# Side-chain swaps in a minibinder against a YCII-related domain protein

The target is a YCII-related domain-containing protein from Sphingomonadaceae.

Target sequence: MSEPFARPGTTLCIVSLTYGTDLDAIDAAMSDHVDWLRACYVEGRLIASGRKQPRTGGIVIAIGTRAEVEAMVSLDPFVARGLATAEITPFTASMAALPLEDMLAS

Starting binder: SEEIKKRIEDLLDEAFRKMADFVFGGGSRPLTDADVKRVAELAKERYRLVDAFKANGDFKKIIAELEELIKKVEALN

Predicted complex (target, then binder):
Amino acid sequence: MSEPFARPGTTLCIVSLTYGTDLDAIDAAMSDHVDWLRACYVEGRLIASGRKQPRTGGIVIAIGTRAEVEAMVSLDPFVARGLATAEITPFTASMAALPLEDMLAS
Amino acid sequence: SEEIKKRIEDLLDEAFRKMADFVFGGGSRPLTDADVKRVAELAKERYRLVDAFKANGDFKKIIAELEELIKKVEALN
């Protein structure tokens, strides 16, 4: 019987963005932030991203080492403009869903 | 003029693309803590110039500063 999960061993990071300003300022920078997300997705560096519930910030699930993801996040207009702070938690994907296997293979 | 604004927009895009290429490009060379700090500094410089442009600052000065920023970004490699 094959396992119901992959074992990629890839380093991933959970990025937790916390807004440090009002939502009007966040909304004014949103298109620039989405452009940054688009660039990261094109490079194959993001698994998923979205708003926190309640809307106090966002989550980005990124592929890479702490250093790679920290550098990537420093280019986010929310972070570079001081509108949000980022908390980055690296972890090893010792298990992953089978559809992610090829995405996470080095 | 519209030509000067287009020039600034093009330089802003170039600085961003080159920083992103450094972060994602190559992939064969691990980023150091110094690399991460330097990218963060250059990103902040870029966004100060975005803000100056949006505030209708001195466009000739903004162009000169963007050209210097791009040289700093190119020096990352």

All structures and outcomes here are computed predictions, and none has been checked by experiment.

## Helix 1 beside target A71 and M72

The first candidate carries V23I, in binder helix 1, where the valine rests against target A71 and M72. It is a better predicted binder than the start, so it becomes the reference, the best design so far and the base for further swaps. Isoleucine keeps A71 and trades M72 for E68, while binder F24 shifts from target E43 to E68 and binder A20 meets E43. The extra carbon probably helps seat the helix.

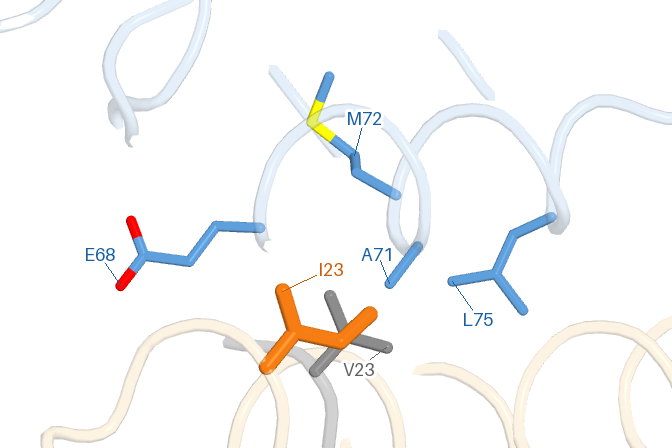
V23I beside target E68, A71, M72 and L75, with the old side chain gray, the new one orange and target residues blue. In every panel, a dashed line is a polar contact in that particular model; a bond that most other predictions lack is treated as absent in the text.

## The contact face of helix 2

V36M/D51E changes two sites on binder helix 2: V36 sits against target A67, E70 and A71, and D51 grazes target R81. The pair is predicted to bind far worse and is dropped. The complex cannot be modelled reliably, so there are no new contacts to read. Methionine may be too long for the valine's space, but either swap could be responsible.

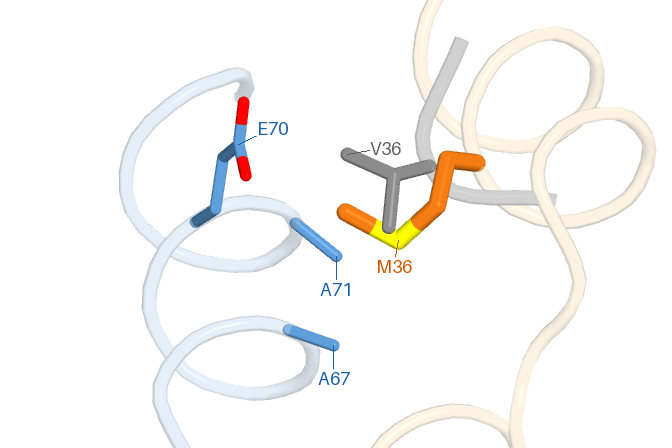
V36M with target A67, E70 and A71.

A turn along the helix from V36, A40E replaces an alanine that only brushes target S74. This candidate underperforms the reference in silico. Glutamate makes fuller contact with S74 but gains no salt bridge. A charge at an interface gives up some of its water, and that cost may go unpaid here.

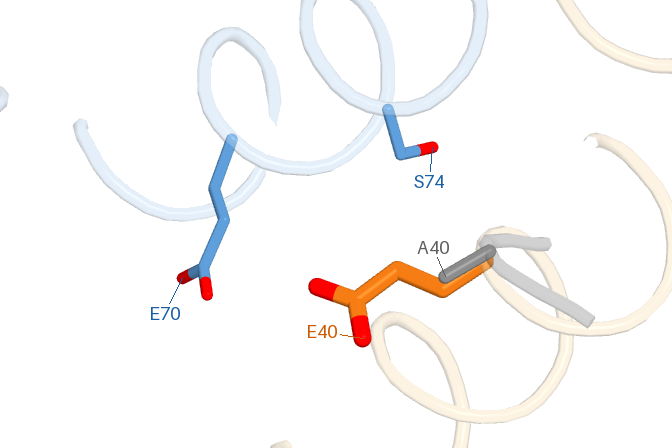
A40E with target E70 and S74.

A43L enlarges a binder alanine that lies against target L75. The result is a far poorer predicted binder, and A43 stays. No trustworthy pose emerges, so the explanation is tentative: alanine probably lets helix 2 approach L75 closely, leaving too little room for leucine, however well two hydrophobic residues match chemically.

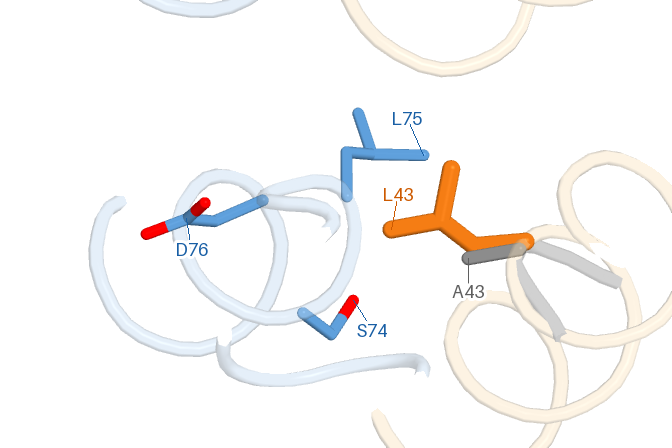
A43L laid onto the reference's pose, with target S74, L75 and D76.

## Helix 1 between target E43 and M72

Back on helix 1, A20M lengthens an alanine whose only partner is target E43. The swap is predicted to strengthen binding greatly and joins the reference. Methionine keeps E43 and reaches target M72 and L75 as well. Its flexible, nonpolar chain likely fills a space that alanine leaves empty, burying hydrophobic surface on both proteins.

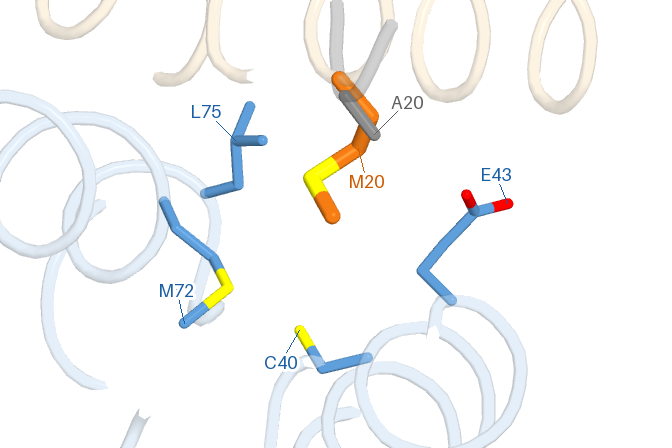
A20M with target C40, E43, M72 and L75.

I23M puts methionine a turn further on, where the binder's isoleucine contacts target E68 and A71. This candidate underperforms by a wide margin in silico, so I23 is retained. M23 touches A71 and M72 but leaves E68, and binder Y47 loses target R81. The site may need isoleucine's compact, branched shape, which also has less freedom to lose on binding.

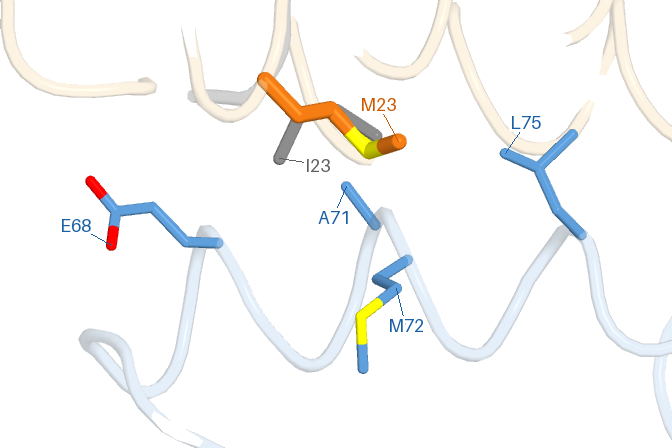
I23M with target E68, A71, M72 and L75.

## Helix 2 and the loop, along target A67 to L75

A40P returns to the helix 2 alanine at the edge of target S74. It is predicted to bind worse and is set aside. Contacts actually grow: proline presses on S74, binder M20 reaches target C40, and binder V39 reaches target L75. Proline cannot donate a backbone hydrogen bond, however, and may strain the helix. Since glutamate also leans harder on S74, crowding could contribute in both cases.

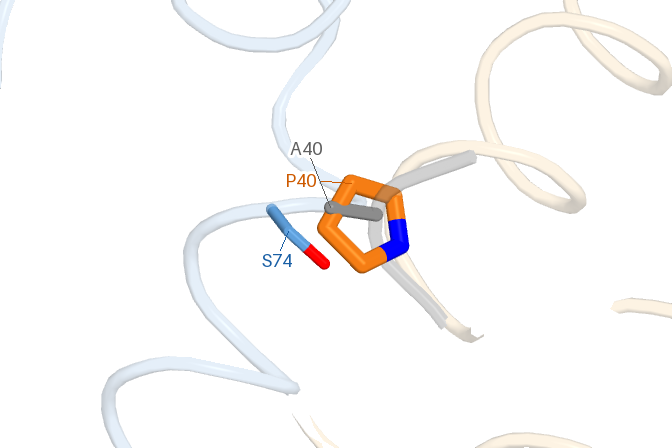
A40P with target S74.

Next door, V39I adds a carbon to a binder valine that touches target A71. Predicted binding is about the same, and the reference keeps valine. Isoleucine meets A71 and finds no further partner, which suggests there is room for the added carbon but little for it to do.

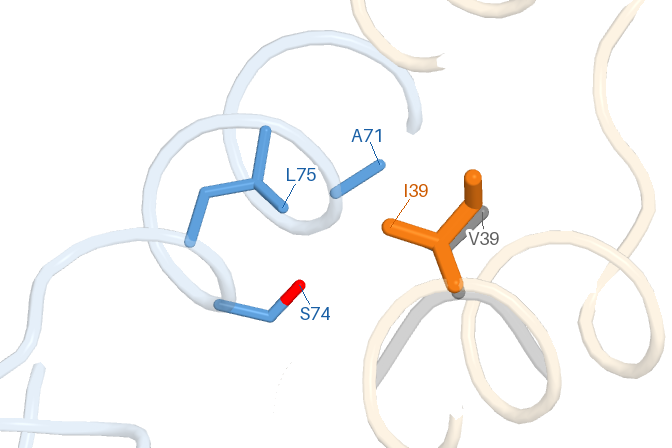
V39I with target A71, S74 and L75.

In the loop between binder helices 1 and 2, L31Y replaces a leucine lying across target A67 and E68. This candidate is a poorer predicted binder, so the swap is not kept. Tyrosine holds both partners and adds A71, while binder M20 gains target C40 and binder V39 gains target L75. Those contacts do not explain the decline, though the polar hydroxyl may be awkward to accommodate.

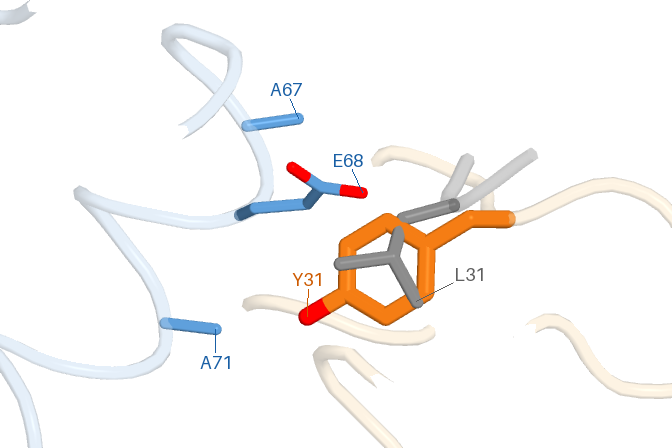
L31Y with target A67, E68 and A71.

L31A/K54R shortens the same leucine and changes a helix 2 lysine that forms a salt bridge with target D32 while sitting near the like-charged target R81. Together the swaps are predicted to weaken binding, and neither is carried forward. A31 hardly reaches A67 and E68. R54 keeps the bridge and is no longer close to R81, and binder D33 gains a bridge to target R66. With the charge pairing apparently no worse, lost loop packing is the likelier cause, although it is not tested alone.

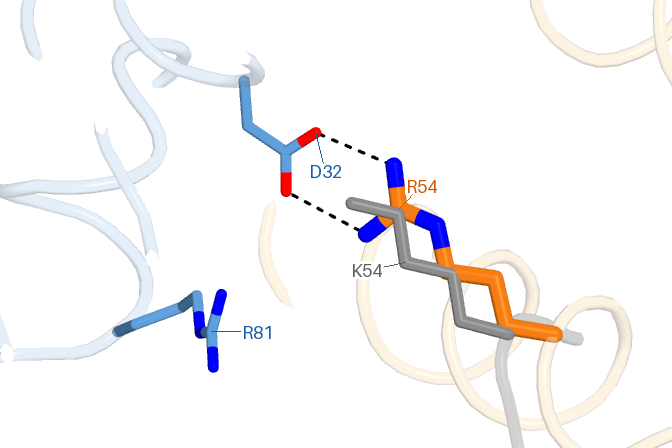
K54R with target D32 and R81.

## Helix 1 and the loop, from target L75 to A67

M19V shortens a helix 1 methionine that contacts target L75. The candidate performs about level with the reference in silico, and the reference is unchanged. Valine still reaches L75, so methionine's additional length appears to contribute little.

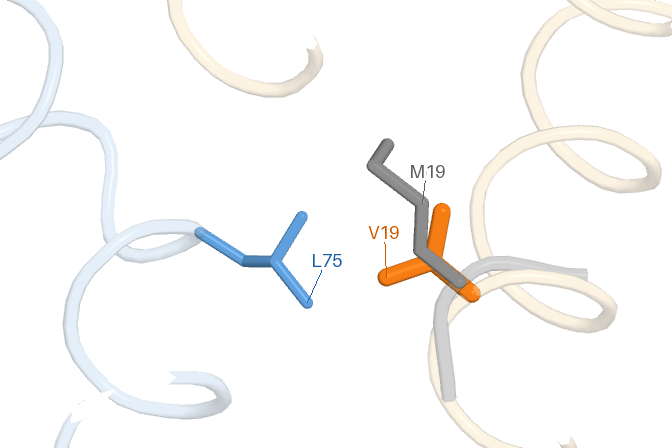
M19V with target L75.

F16M/M19F moves an aromatic ring one turn along helix 1. Beforehand, binder F16 touches target W36, A39 and L75, and M19 touches only L75. This candidate outperforms the reference in silico and takes its place. M16 gives up W36 but keeps A39 and L75, and F19 stays on L75. Binder M20 gains target A39 and C40, and binder V39 gains L75. The exchange may let the whole hydrophobic cluster settle more closely, but this comparison cannot divide the credit.

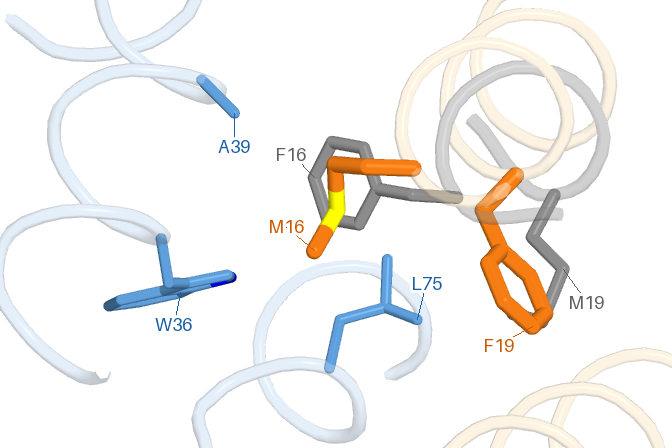
F16M/M19F with target W36, A39 and L75.

L31W puts tryptophan in place of the loop leucine that covers target A67 and E68. It is predicted to bind far worse, and leucine remains. The indole touches A67 and A71 but loses E68. A rigid double ring is probably too large to lie the way leucine does.

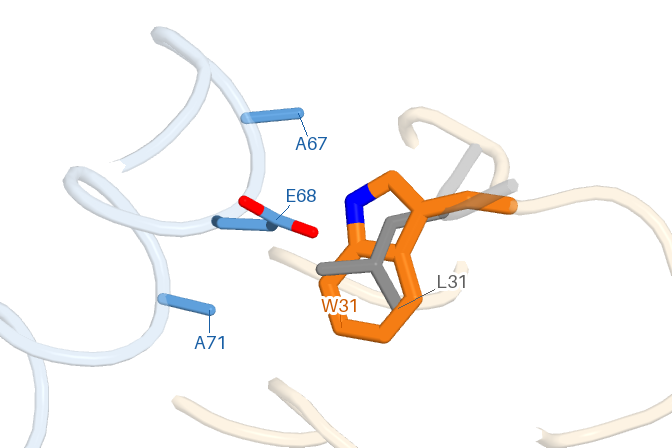
L31W with target A67, E68 and A71.

M20R/V36I alters both helices. Binder M20 now nestles among target A39, C40, E43 and M72, while V36 meets target A67, E70 and A71. The candidate is a much poorer predicted binder and is discarded. Arginine forms a salt bridge with E43 but loses methionine's other partners. Binder M16 also leaves target A39, and binder V39 leaves A71. Because I36 keeps all of valine's contacts, suspicion falls mainly on R20, without proof: a charge pair probably cannot replace the buried nonpolar packing.

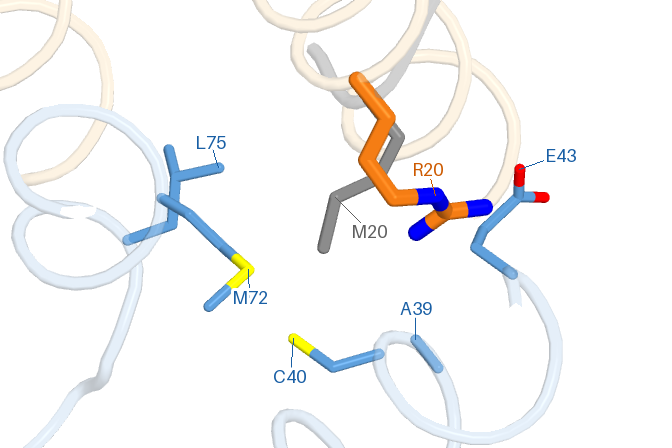
M20R with target A39, C40, E43, M72 and L75.

F19V tries valine at binder position 19 again, this time replacing the phenylalanine on target L75. The swap is predicted to weaken binding, so F19 stays. Valine still touches L75, but the ring plausibly covers more of it. As valine and methionine are about level in the earlier background, this suggests that F19 contributes to the gain from F16M/M19F.

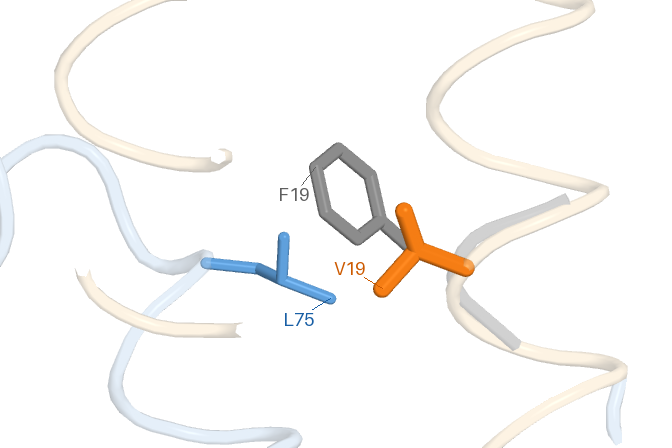
F19V with target L75.

## Helix 2 beside target A80 and R81

Y47A removes a helix 2 tyrosine that hydrogen-bonds to the backbone of target L75 and lies against target P77, A80 and R81. The candidate is predicted to bind better and becomes the reference. Alanine retains only R81, which binder D51 now also lies against, and binder K54 no longer sits near that arginine's positive charge. Binder V36 loses target A71, and V39 loses L75. A better arrangement of charges around R81 may outweigh these losses, and a hydrogen bond is worth little if it merely replaces one to water.

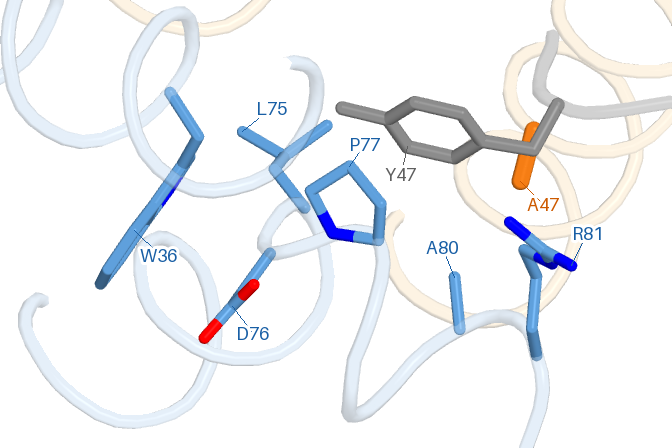
Y47A with target W36, L75, D76, P77, A80 and R81.

## The patch around target E68

I23F places a ring where the helix 1 isoleucine now touches target E68, A71 and M72. It underperforms in silico, leaving I23 in place. Phenylalanine keeps A71 and M72 and adds L75, and binder M16 picks up target W36, but position 23 loses E68. Valine, methionine and phenylalanine all lack that contact and all trail isoleucine, which suggests that fitting against E68 matters more than size.

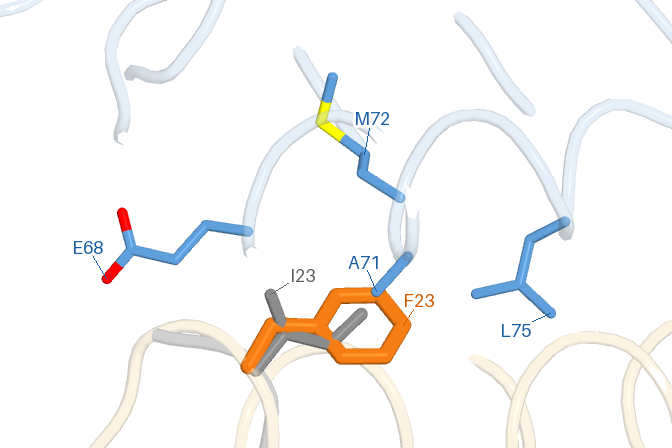
I23F with target E68, A71, M72 and L75.

L31F exchanges the loop leucine on target A67 and E68 for phenylalanine. Predicted binding is essentially unchanged, and the reference stands. The ring keeps both partners and adds A71, binder V36 regains A71, and binder K44 loses target A80. A single ring is evidently tolerated, pointing to tyrosine's hydroxyl and tryptophan's bulk as the likely liabilities, although those candidates have different backgrounds.

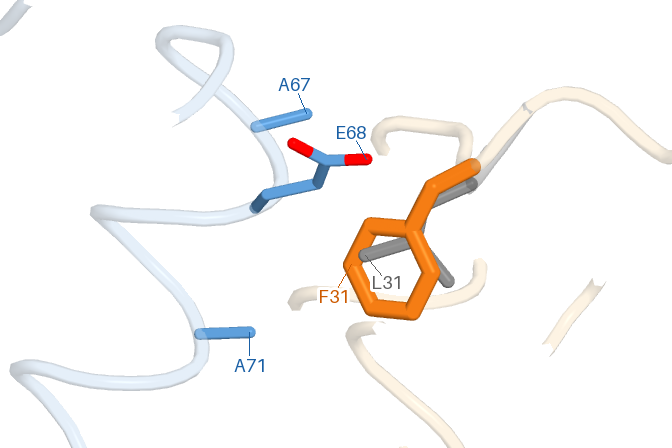
L31F with target A67, E68 and A71.

## The whole interface

The best design of the series is the Y47A candidate, which carries F16M/M19F/A20M/V23I/Y47A relative to the start. It is a far better predicted binder than the starting design, and its interface is modelled with confidence.

Final binder: SEEIKKRIEDLLDEAMRKFMDFIFGGGSRPLTDADVKRVAELAKERARLVDAFKANGDFKKIIAELEELIKKVEALN

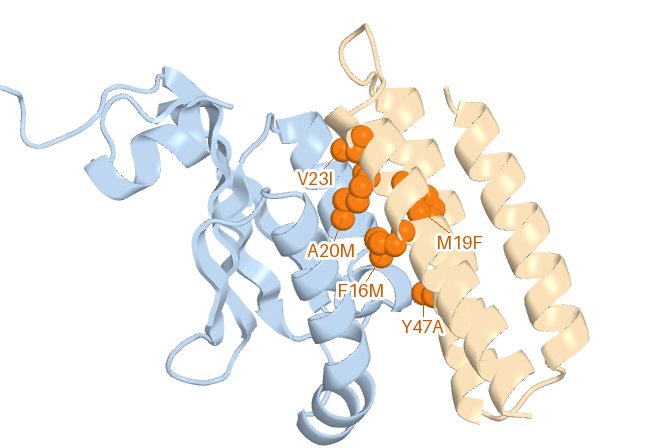
The final complex, with the target pale blue, the binder pale orange and the side chains of F16M/M19F/A20M/V23I/Y47A as orange spheres.

The predictions favor a hydrophobic face on binder helix 1 that covers target A39, C40, A71, M72 and L75. Methionine at binder position 20 gives the clearest gain, apparently by spanning the space between target C40 and M72. Position 23 prefers isoleucine, which reaches target E68, and M16 with F19 is the favored pairing over L75. Binder F24 completes this face against target R45, E68 and M72, though it is never varied.

In the binder loop, position 31 does best with leucine or phenylalanine across target A67 and E68. Along helix 2 the predictions favor small side chains: alanine at 40, 43 and 47, and valine or isoleucine at 39. Binder V36 remains, as do the salt bridges from binder D51 to target R81 and from binder K54 to target D32, but these positions are changed only in pairs, so their individual needs are less certain.

The swaps to avoid, by these predictions, are methionine or phenylalanine at 23, tyrosine or tryptophan at 31, glutamate or proline at 40, leucine at 43, and valine in place of F19. Arginine at 20 and alanine at 31 probably belong with them. Several poorer candidates gain contacts and Y47A sheds them, so on this target the predictions favor side chains that fit their space over those that simply touch more.